# Editing a nanobody against an antibiotic biosynthesis monooxygenase

The target is an antibiotic biosynthesis monooxygenase from the Terrabacteria group, possibly a single domain of it. The site combines helices, strands and a loop.

Target sequence: MYGLHGRIVATPGGGDALVALLLEGADGLADMESCRLYVISRDLKDPDAAWITEVWTDRAAHDASLKDERVREVIRRARPLIASMSDSMELVPVGGKGL

Starting nanobody: QVQLVESGGGLVQAGGSLRLSCAVSGRTVSDLSMGWFRQAPGKEREFVAGIRRSDGSTYVADSAKGRFTISRDNAKNSVYLQMDSLKPEDTALYYCAAAEFDLGFNGFSELFVDYWGQGTQVTVSS

The predicted pose of the binder on its target:
């Protein structure tokens, strides 16, 4: 399995809008069997920051999702709300509850 | 205002090397997240390598890992892609790319690119 964990900081005051768009993107993944987990979290210490935790069957499945037009459209709409993005931690998920 | 001009492309035999350059004008190169994309005929443009604005850390796509190296020269306001052990499948139009905000490598999708160069052709013959 292939995992990603990263942080996106919205423009000031844009945290709620960013989270809404990220959740819309997650809804577009609902029928993708290759996406095993996709969790959007608010940062408790920064209302404009969100964390994204993802688990995919493999990296190729993740990369293919970025070509999905529903995903691309959400990214285009999110782009003006983003002030910064962290490096995503690339991970090898080995198991756990919810997978 | 921000302009990216690629150079260094050309024809090379398999196993050979090329060094691509990207001259940046209108901005200081270290104020941008910089990268290289490539597009082979009939294919979508794909990420090749990037260098992060904030700390200069680099990332190379799996297809080029161990063969390509990205670097930044602040004195010449330029970014380079050193391409070694070239293969025919590396044949593509190579684009320099830049983003305003601090961009992680997994987020260095073309959807987050603010500025593109015109591209330089790399052709690898067998």
């Amino acid at each position: 399995m292939y995992g990603l964990h990263g942080r996106i900081v919205a423009t000031p005051g844009g945290g709620d809008a960013l989270v809404a768009l990220l959740l819309e993107g997650a809804d577009g993944l609902a029928d993708m069997e290759s996406c095993r987990l996709y969790v959007i979290s608010r940062d408790l210490k920064d209302p404009d920051a969100a964390w994204i935790t993802e688990v995919w069957t493999d990296r190729a499945a993740h990369d293919a999702s970025l070509k999905d037009e529903r995903v691309r459209e959400v990214i285009r709409r999110a782009r003006p709300l983003i002030a910064s993005m962290s490096d995503s931690m690339e991970l090898v998920p080995v198991g756990g509850k919810g997978l | 205002q921000v302009q990216l001009v690629e150079s260094g492309g050309g024809l090379v035999q398999a196993g050979g090397s090329l060094r691509l350059s990207c001259a940046v004008s209108g901005r200081t190169v270290s104020d941008l997240s910089m990268g290289w994309f490539r597009q082979a005929p009939g294919k979508e443009r794909e990420f090749v390598a990037g260098i992060r604005r904030s700390d200069g850390s680099t990332y190379v796509a799996d297809s080029a890992k161990g063969r390509f190296t990205i670097s930044r020269d602040n004195a010449k306001n330029s970014v380079y892609l050193q391409m070694d052990s070239l293969k025919p499948e590396d044949t593509a139009l190579y684009y320099c790319a830049a983003a305003e905000f601090d961009l992680g490598f997994n987020g260095f999708s073309e959807l987050f690119v603010d500025y593109w160069g015109q591209g330089t052709q790399v052709t690898v013959s067998s």

The structures here are computer models, so every effect on binding is a prediction and not a measurement. Numbering is sequential along each chain, not by an antibody scheme, and residues belong to the binder unless marked as the target's.

Initially, the CDR3 loop makes most contacts. Phe101, Leu111 and Phe112 cover a patch formed by target Arg72, Ile75, Arg79, Ile82 and Met85, while Glu110 and Asp114 form salt bridges with target Arg72 and Arg79, respectively. Each round edits the parent, meaning the best design so far.

## Round 1: Leu111Lys + Phe112Leu

True or false: this variant and the parent should bind about equally?

Prediction: False; the variant binds worse. In the parent, Leu111 rests against target Arg72 and Ile75, and Phe112 against target Ile75, Arg79 and Met85. The variant has no reliable pose. Lysine may be repelled by the arginines, but the two edits cannot be separated here.

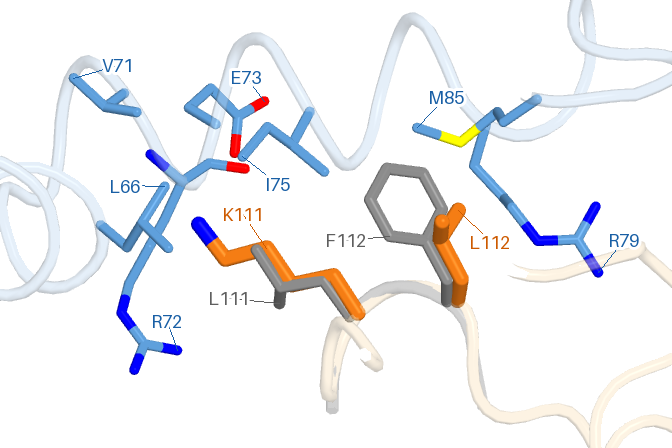
Leu111Lys + Phe112Leu overlaid on the parent's pose near target Arg72, Ile75 and Met85, with old side chains gray, new ones orange and target residues blue. These views use one predicted model apiece and draw its polar contacts as dashes; the text counts only contacts that most of the models share.

## Round 2: Tyr59Glu

Say we put Tyr59Glu into CDR2. Should we expect gain, loss or no real change in binding?

Prediction: No real change. Neither side chain contacts the target consistently, which probably explains the tolerance. Phe101 picks up target Ala83, but the parent stays.

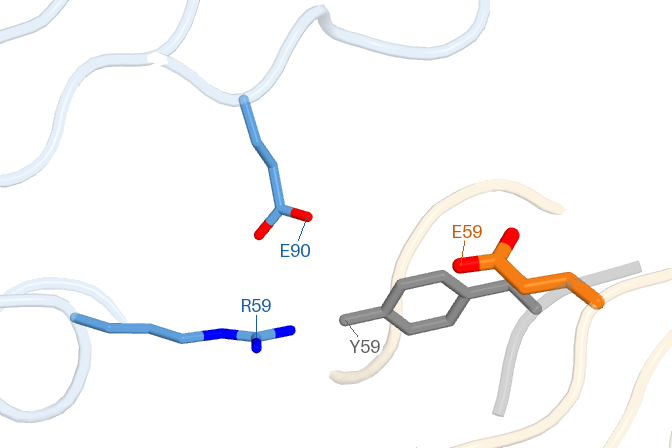
Tyr59Glu with target Arg59 and Glu90.

## Round 3: Tyr59Gln

Explain whether Tyr59Gln is expected to gain or lose affinity.

Prediction: Neither; affinity is conserved. Neutral glutamine also finds no lasting partner, and Phe101 again reaches target Ala83. Charge seems to matter little here, and Tyr59 remains.

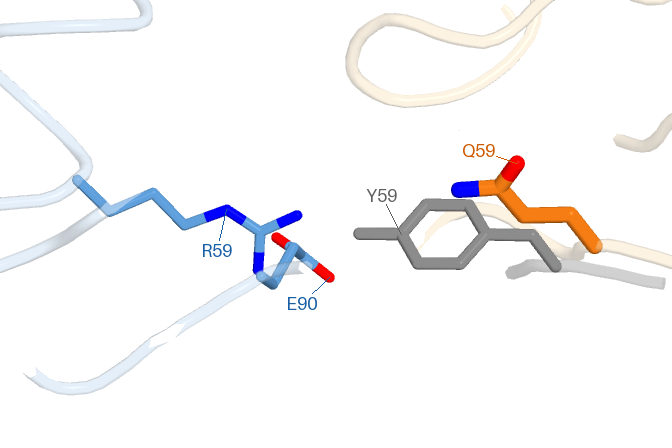
Tyr59Gln with target Arg59 and Glu90.

## Round 4: Phe105Arg + Glu110Asp

Would these CDR3 edits weaken or strengthen the modelled grip?

Prediction: They strengthen it, and both are carried forward. The shorter Asp110 keeps the salt bridge with target Arg72. Phe105's backbone hydrogen bond to target Asp87 disappears, and Arg105 has no steady contact in this model. The contacts do not explain the gain, and neither edit can claim it alone.

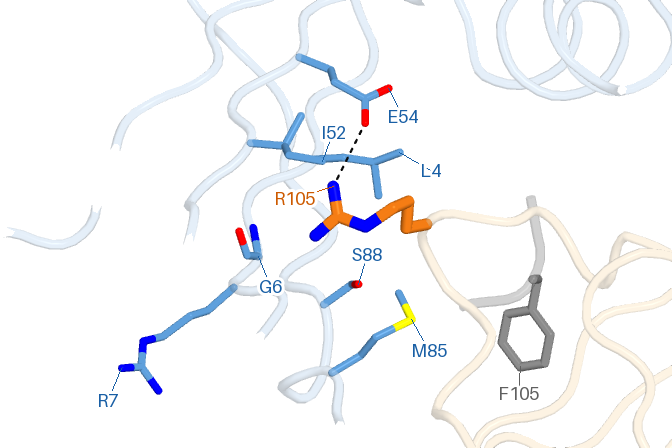
Phe105Arg, with the earlier binder overlaid on the variant's pose, near target Leu4, Glu54, Met85 and Ser88.

## Round 5: Ser109Asp

True or false: Ser109Asp leaves predicted binding about the same?

Prediction: False; the variant binds worse and is dropped. In CDR3, Ser109 only grazes target Arg72, whereas aspartate forms a salt bridge with it. Asp110 already pairs with that arginine, so a second acid may bring more repulsion and desolvation cost than benefit.

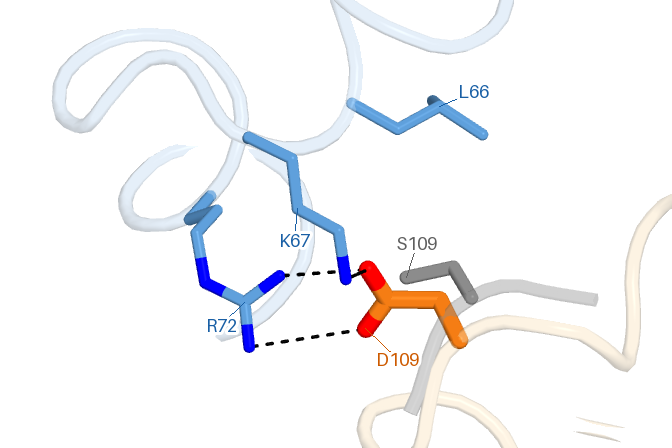
Ser109Asp with target Leu66, Lys67 and Arg72.

## Round 6: Asp102Tyr + Leu111Pro

Suppose we make both CDR3 edits. Gain, loss or no real change in predicted binding?

Prediction: A large loss, so the parent stays. Asp102 has no steady contact in the parent, while Leu111 lies against target Arg72 and Ile75. No dependable pose emerges for the variant. Proline's constrained backbone or tyrosine's bulk could each disturb the loop.

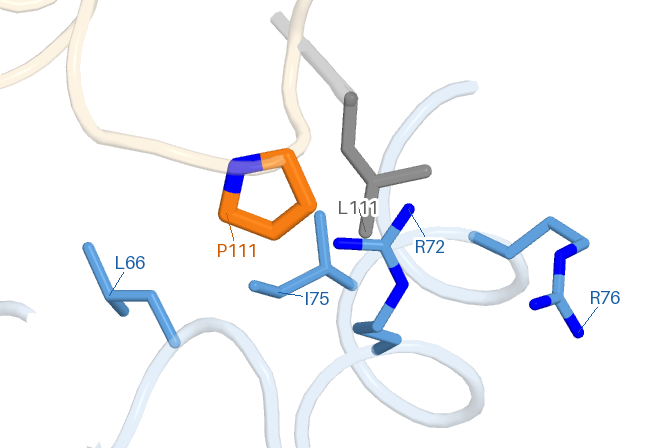
Leu111Pro with target Leu66, Arg72, Ile75 and Arg76.

## Round 7: Arg53Tyr + Ser109Gln

Explain whether this pair should gain or lose affinity relative to the parent.

Prediction: Neither, and the pair is not kept. Position 53 in CDR2 has no consistent contact before or after. Gln109 trades serine's faint contact with target Arg72 for packing against target Leu66. The pose shifts and Asn106 hydrogen-bonds to the backbone of target Ser88, without net benefit.

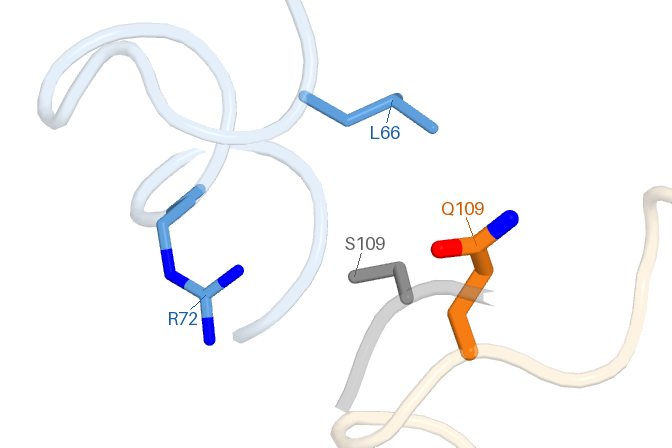
Ser109Gln with target Leu66 and Arg72.

## Round 8: Leu111Arg

Is Leu111Arg expected to loosen or tighten the binder's hold?

Prediction: It loosens it greatly and is discarded. Leucine's packing against target Arg72 and Ile75 gives way to an uncertain pose. A positive charge probably suits neither neighbor, consistent with the lysine variant in round 1.

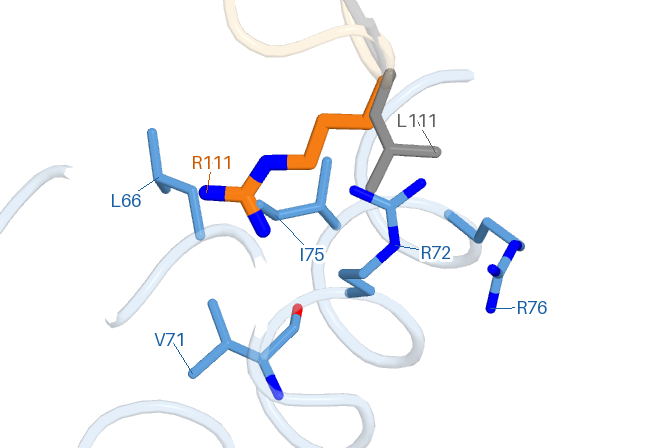
Leu111Arg overlaid on the parent's pose near target Arg72, Ile75 and Arg76.

## Round 9: Gly107Leu + Asp110Phe

True or false: this CDR3 variant should roughly match the parent?

Prediction: False; it binds worse and is set aside. Leu107 packs against target Met85, Ser86 and Asp87, where glycine had no steady contact. Phe110, however, loses the salt bridge to target Arg72, which pairs with Glu44 instead. Removing the acid may outweigh the added packing, though either edit could be responsible.

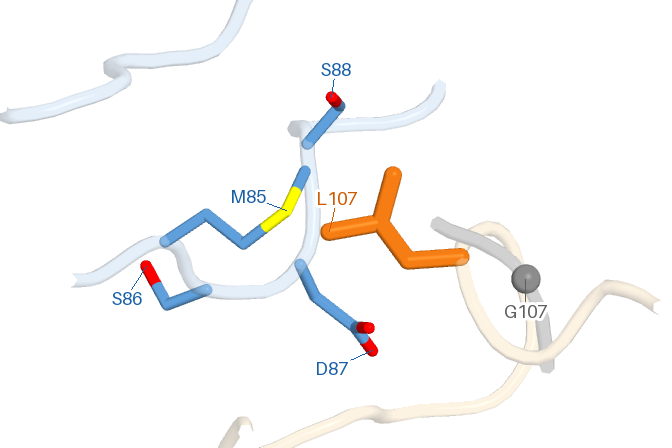
Gly107Leu, with the parent overlaid on the variant's pose, near target Met85, Ser86 and Asp87.

## Round 10: Asp110Tyr

Say we introduce Asp110Tyr alone. Do we expect gain, loss or no real change?

Prediction: Loss, so Asp110 stays. Tyrosine cannot replace the salt bridge with target Arg72, and the variant's pose is unreliable. This suggests that the negative charge helps anchor CDR3.

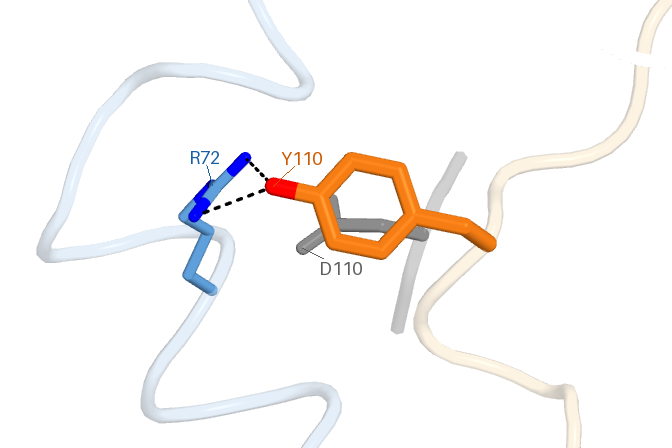
Asp110Tyr with target Arg72.

## Round 11: Asn106Ala

Explain whether Asn106Ala gains or loses predicted affinity.

Prediction: It gains affinity and becomes the parent. In CDR3, Asn106 only brushes target His62 and Leu66, whereas alanine packs against target Leu4 on a strand. Arg105 now contacts target Glu90, and Leu111's backbone hydrogen-bonds to target Arg79. A small nonpolar group plausibly lets the loop settle better.

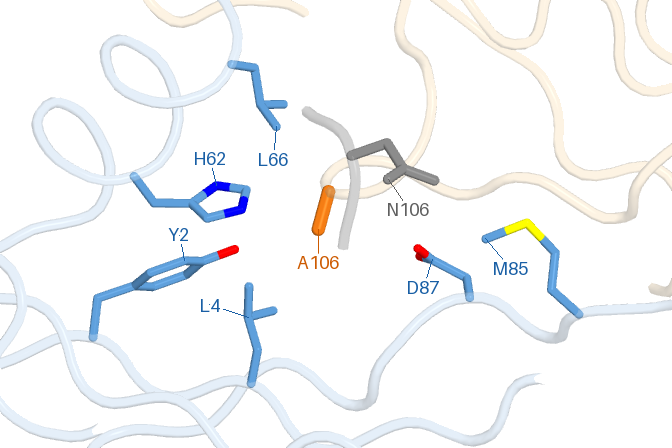
Asn106Ala with target Leu4, His62 and Leu66.

## Round 12: Phe112Leu

Would Phe112Leu by itself weaken or strengthen the modelled grip?

Prediction: It strengthens it and is kept. Leucine retains target Ile75 and Met85 but releases target Arg79, as does Leu111's backbone. Arg105 gains a hydrogen bond to target Tyr2, and its contact with target Glu90 becomes a salt bridge. The smaller side chain may let CDR3 reseat. Although the parent differs, this points toward Leu111Lys as the problem in round 1.

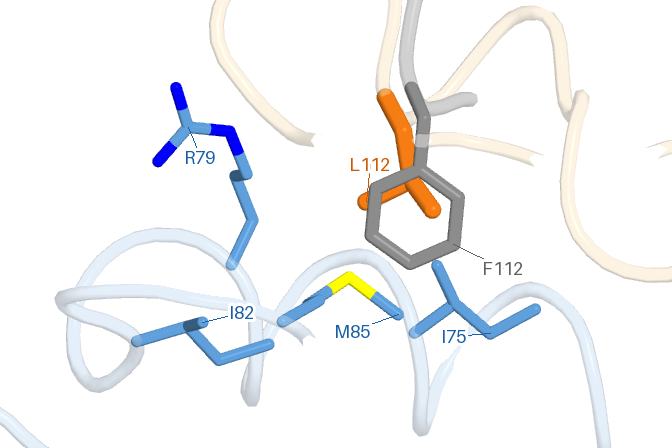
Phe112Leu with target Ile75, Arg79 and Met85.

## Round 13: Gly104Ile

True or false: Gly104Ile and the parent are predicted to bind about equally?

Prediction: False; the variant binds worse, so glycine stays. Gly104 in CDR3 lightly touches target Asp87, while isoleucine finds no steady partner. Ala106 loses target Leu4, and framework Asp62 loses a salt bridge with target Arg59. The loop may need glycine's flexibility or small size.

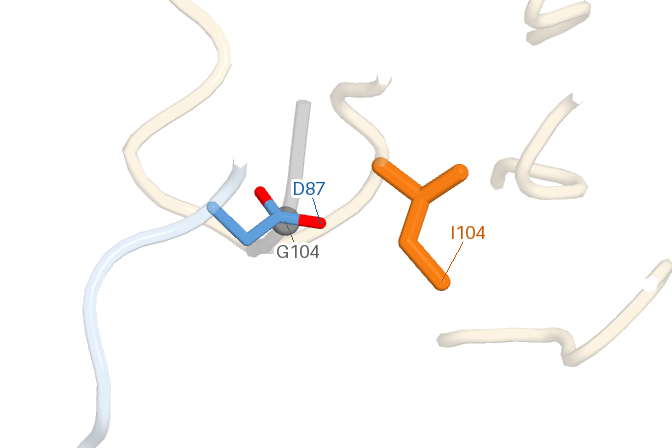
Gly104Ile with target Asp87.

## Round 14: Ser109Ile

Suppose we build in Ser109Ile. Gain, loss or no real change in predicted binding?

Prediction: Gain, and the edit is carried forward. Serine has no consistent contact in this parent, but isoleucine packs against target Leu66 and Ile75, while Leu112 gives up the latter. This nonpolar helical surface seems to reward a hydrophobic side chain, fitting the poorer showing of aspartate and glutamine.

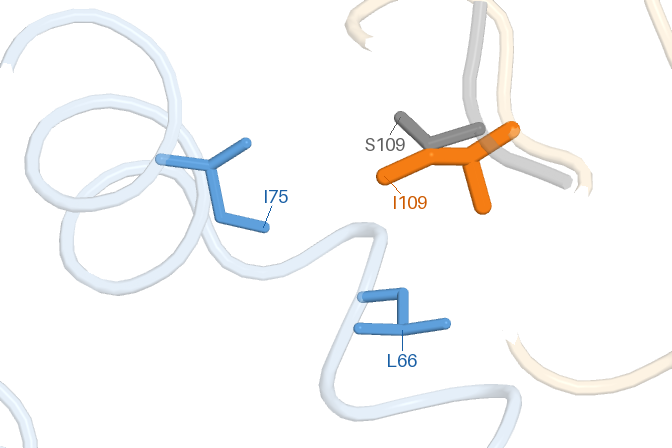
Ser109Ile with target Leu66 and Ile75.

## Round 15: Asp102Trp

Explain whether Asp102Trp should gain or lose affinity.

Prediction: It loses a great deal and is dropped. Aspartate skims target Met85, and tryptophan merely skims target Asp87. Leu103 gains target Met85 and Ser54 hydrogen-bonds to target Asp87, but Asp55 comes close to that same acid. Asp62 and Ala106 lose target Arg59 and Leu4, respectively. The bulky ring probably displaces the loop, as tyrosine may in round 6.

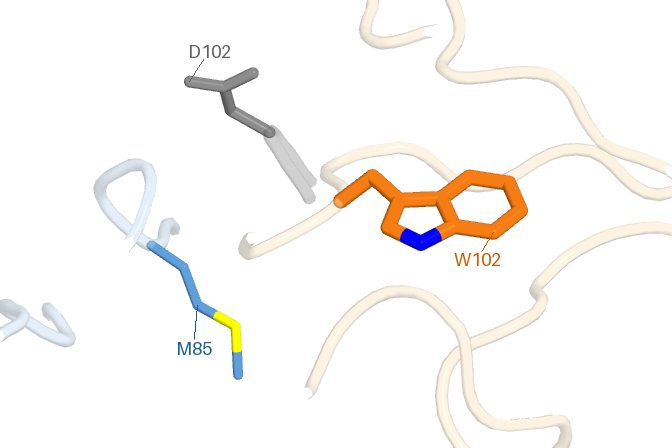
Asp102Trp with target Met85.

## Round 16: Gly104Leu + Leu111Pro

Is this pair expected to loosen or tighten the hold?

Prediction: It loosens it greatly, and the parent stays. Pro111 keeps leucine's contacts with target Arg72, Ile75 and Arg76, while Leu104 lacks glycine's slight contact with target Ser88. Phe101 gains target Ala83 and Leu112 regains target Ile75, but Ala106 leaves target Leu4, as in round 13. Both edits restrict the backbone, so either could distort CDR3.

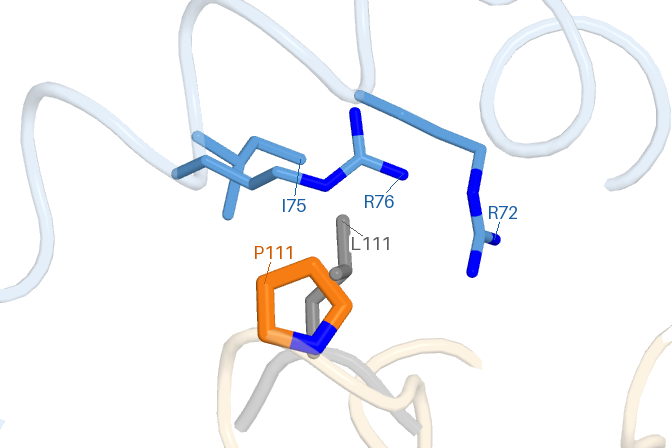
Leu111Pro with target Arg72, Ile75 and Arg76.

## Round 17: Asp114Met

True or false: Asp114Met should bind about as well as the parent?

Prediction: True, and the parent is retained. The salt bridge from this CDR3 position to target Arg79 fades to a marginal contact. Meanwhile, Asp102 forms a backbone hydrogen bond with target Met85, and Leu103 packs against that methionine. These may compensate, or the bridge may contribute little.

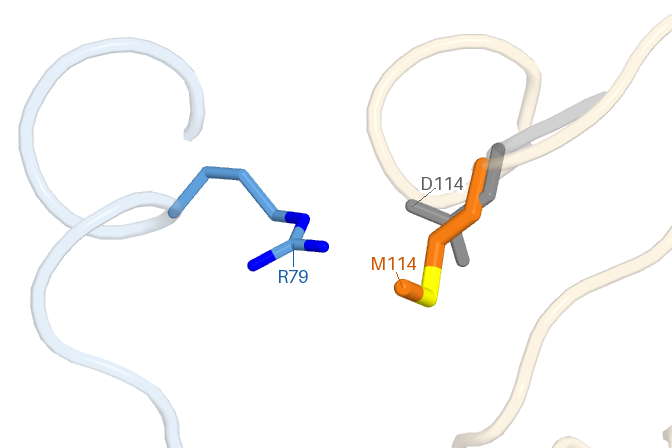
Asp114Met with target Arg79.

## Round 18: Asp110Tyr

Say we put Asp110Tyr into the current parent. Should we expect gain, loss or no real change?

Prediction: A large loss, so aspartate stays. Tyrosine hydrogen-bonds to target Arg72 and packs against it, and Glu44 forms a salt bridge with that arginine. Apparently none of this replaces a short acid at position 110.

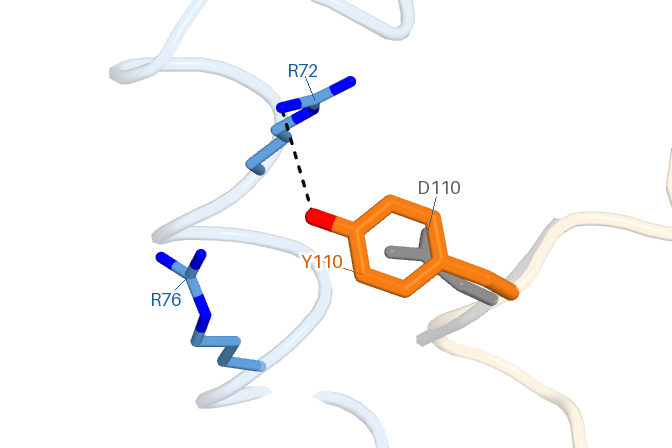
Asp110Tyr with target Arg72 and Arg76.

## Round 19: Arg105Thr

Explain whether Arg105Thr gains or loses predicted affinity.

Prediction: It loses a great deal and is discarded. Arg105 hydrogen-bonds to target Tyr2 and forms salt bridges with target Asp63 and Glu90, while lying against the like-charged target Arg59. Threonine only grazes target Arg59 and Glu90, and Asp62 loses its bridge to the former. Arginine's reach and charge seem well worth the nearby repulsion.

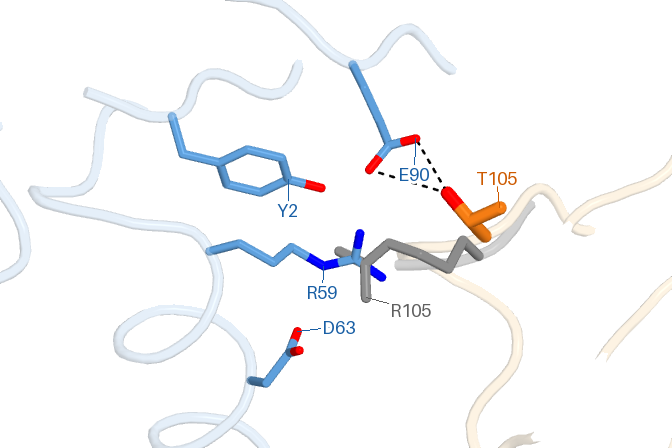
Arg105Thr with target Tyr2, Arg59, Asp63 and Glu90.

## The final design

The best design comes from round 14 and carries Phe105Arg + Asn106Ala + Ser109Ile + Glu110Asp + Phe112Leu. Its modelled interface is confident, and it is predicted to bind far better than the start.

Final sequence: QVQLVESGGGLVQAGGSLRLSCAVSGRTVSDLSMGWFRQAPGKEREFVAGIRRSDGSTYVADSAKGRFTISRDNAKNSVYLQMDSLKPEDTALYYCAAAEFDLGRAGFIDLLVDYWGQGTQVTVSS

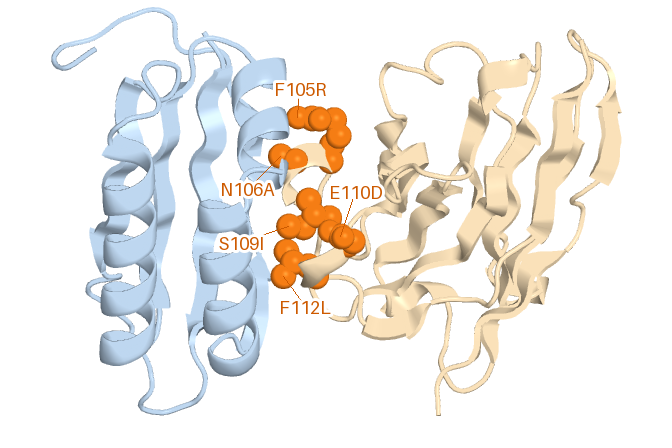
The whole final complex, with the target pale blue, the binder pale orange and side chains that differ from the start as orange spheres.

## What this target wants from a binder

The predictions favor a CDR3 with hydrophobic packing flanked by complementary charges. Ile109 covers target Leu66 and Ile75, Leu111 lies against target Arg72, Ile75 and Arg76, and Leu112 meets target Met85. A small nonpolar residue suits position 106, against target Leu4. Phe101 also packs against target Arg79, Ile82, Ser84 and Met85, though no edit tests it.

Among charges, the models favor arginine at 105, facing target Tyr2, Asp63 and Glu90, and an acid at 110, facing target Arg72. Asp114's salt bridge appears replaceable, and position 59 tolerates both edits tried. Outside CDR3, Asp62 pairs with target Arg59 and Arg52 hydrogen-bonds to the backbone of target Ser88, both untested.

The predictions argue against positive charge at 111, aromatics at 110, a second acid at 109 and bulk at 102 or 104. Proline at 111 and leucine at 107 are suspect, but appear only in paired edits. A new contact is no guarantee of better predicted binding, especially when contacts elsewhere are lost.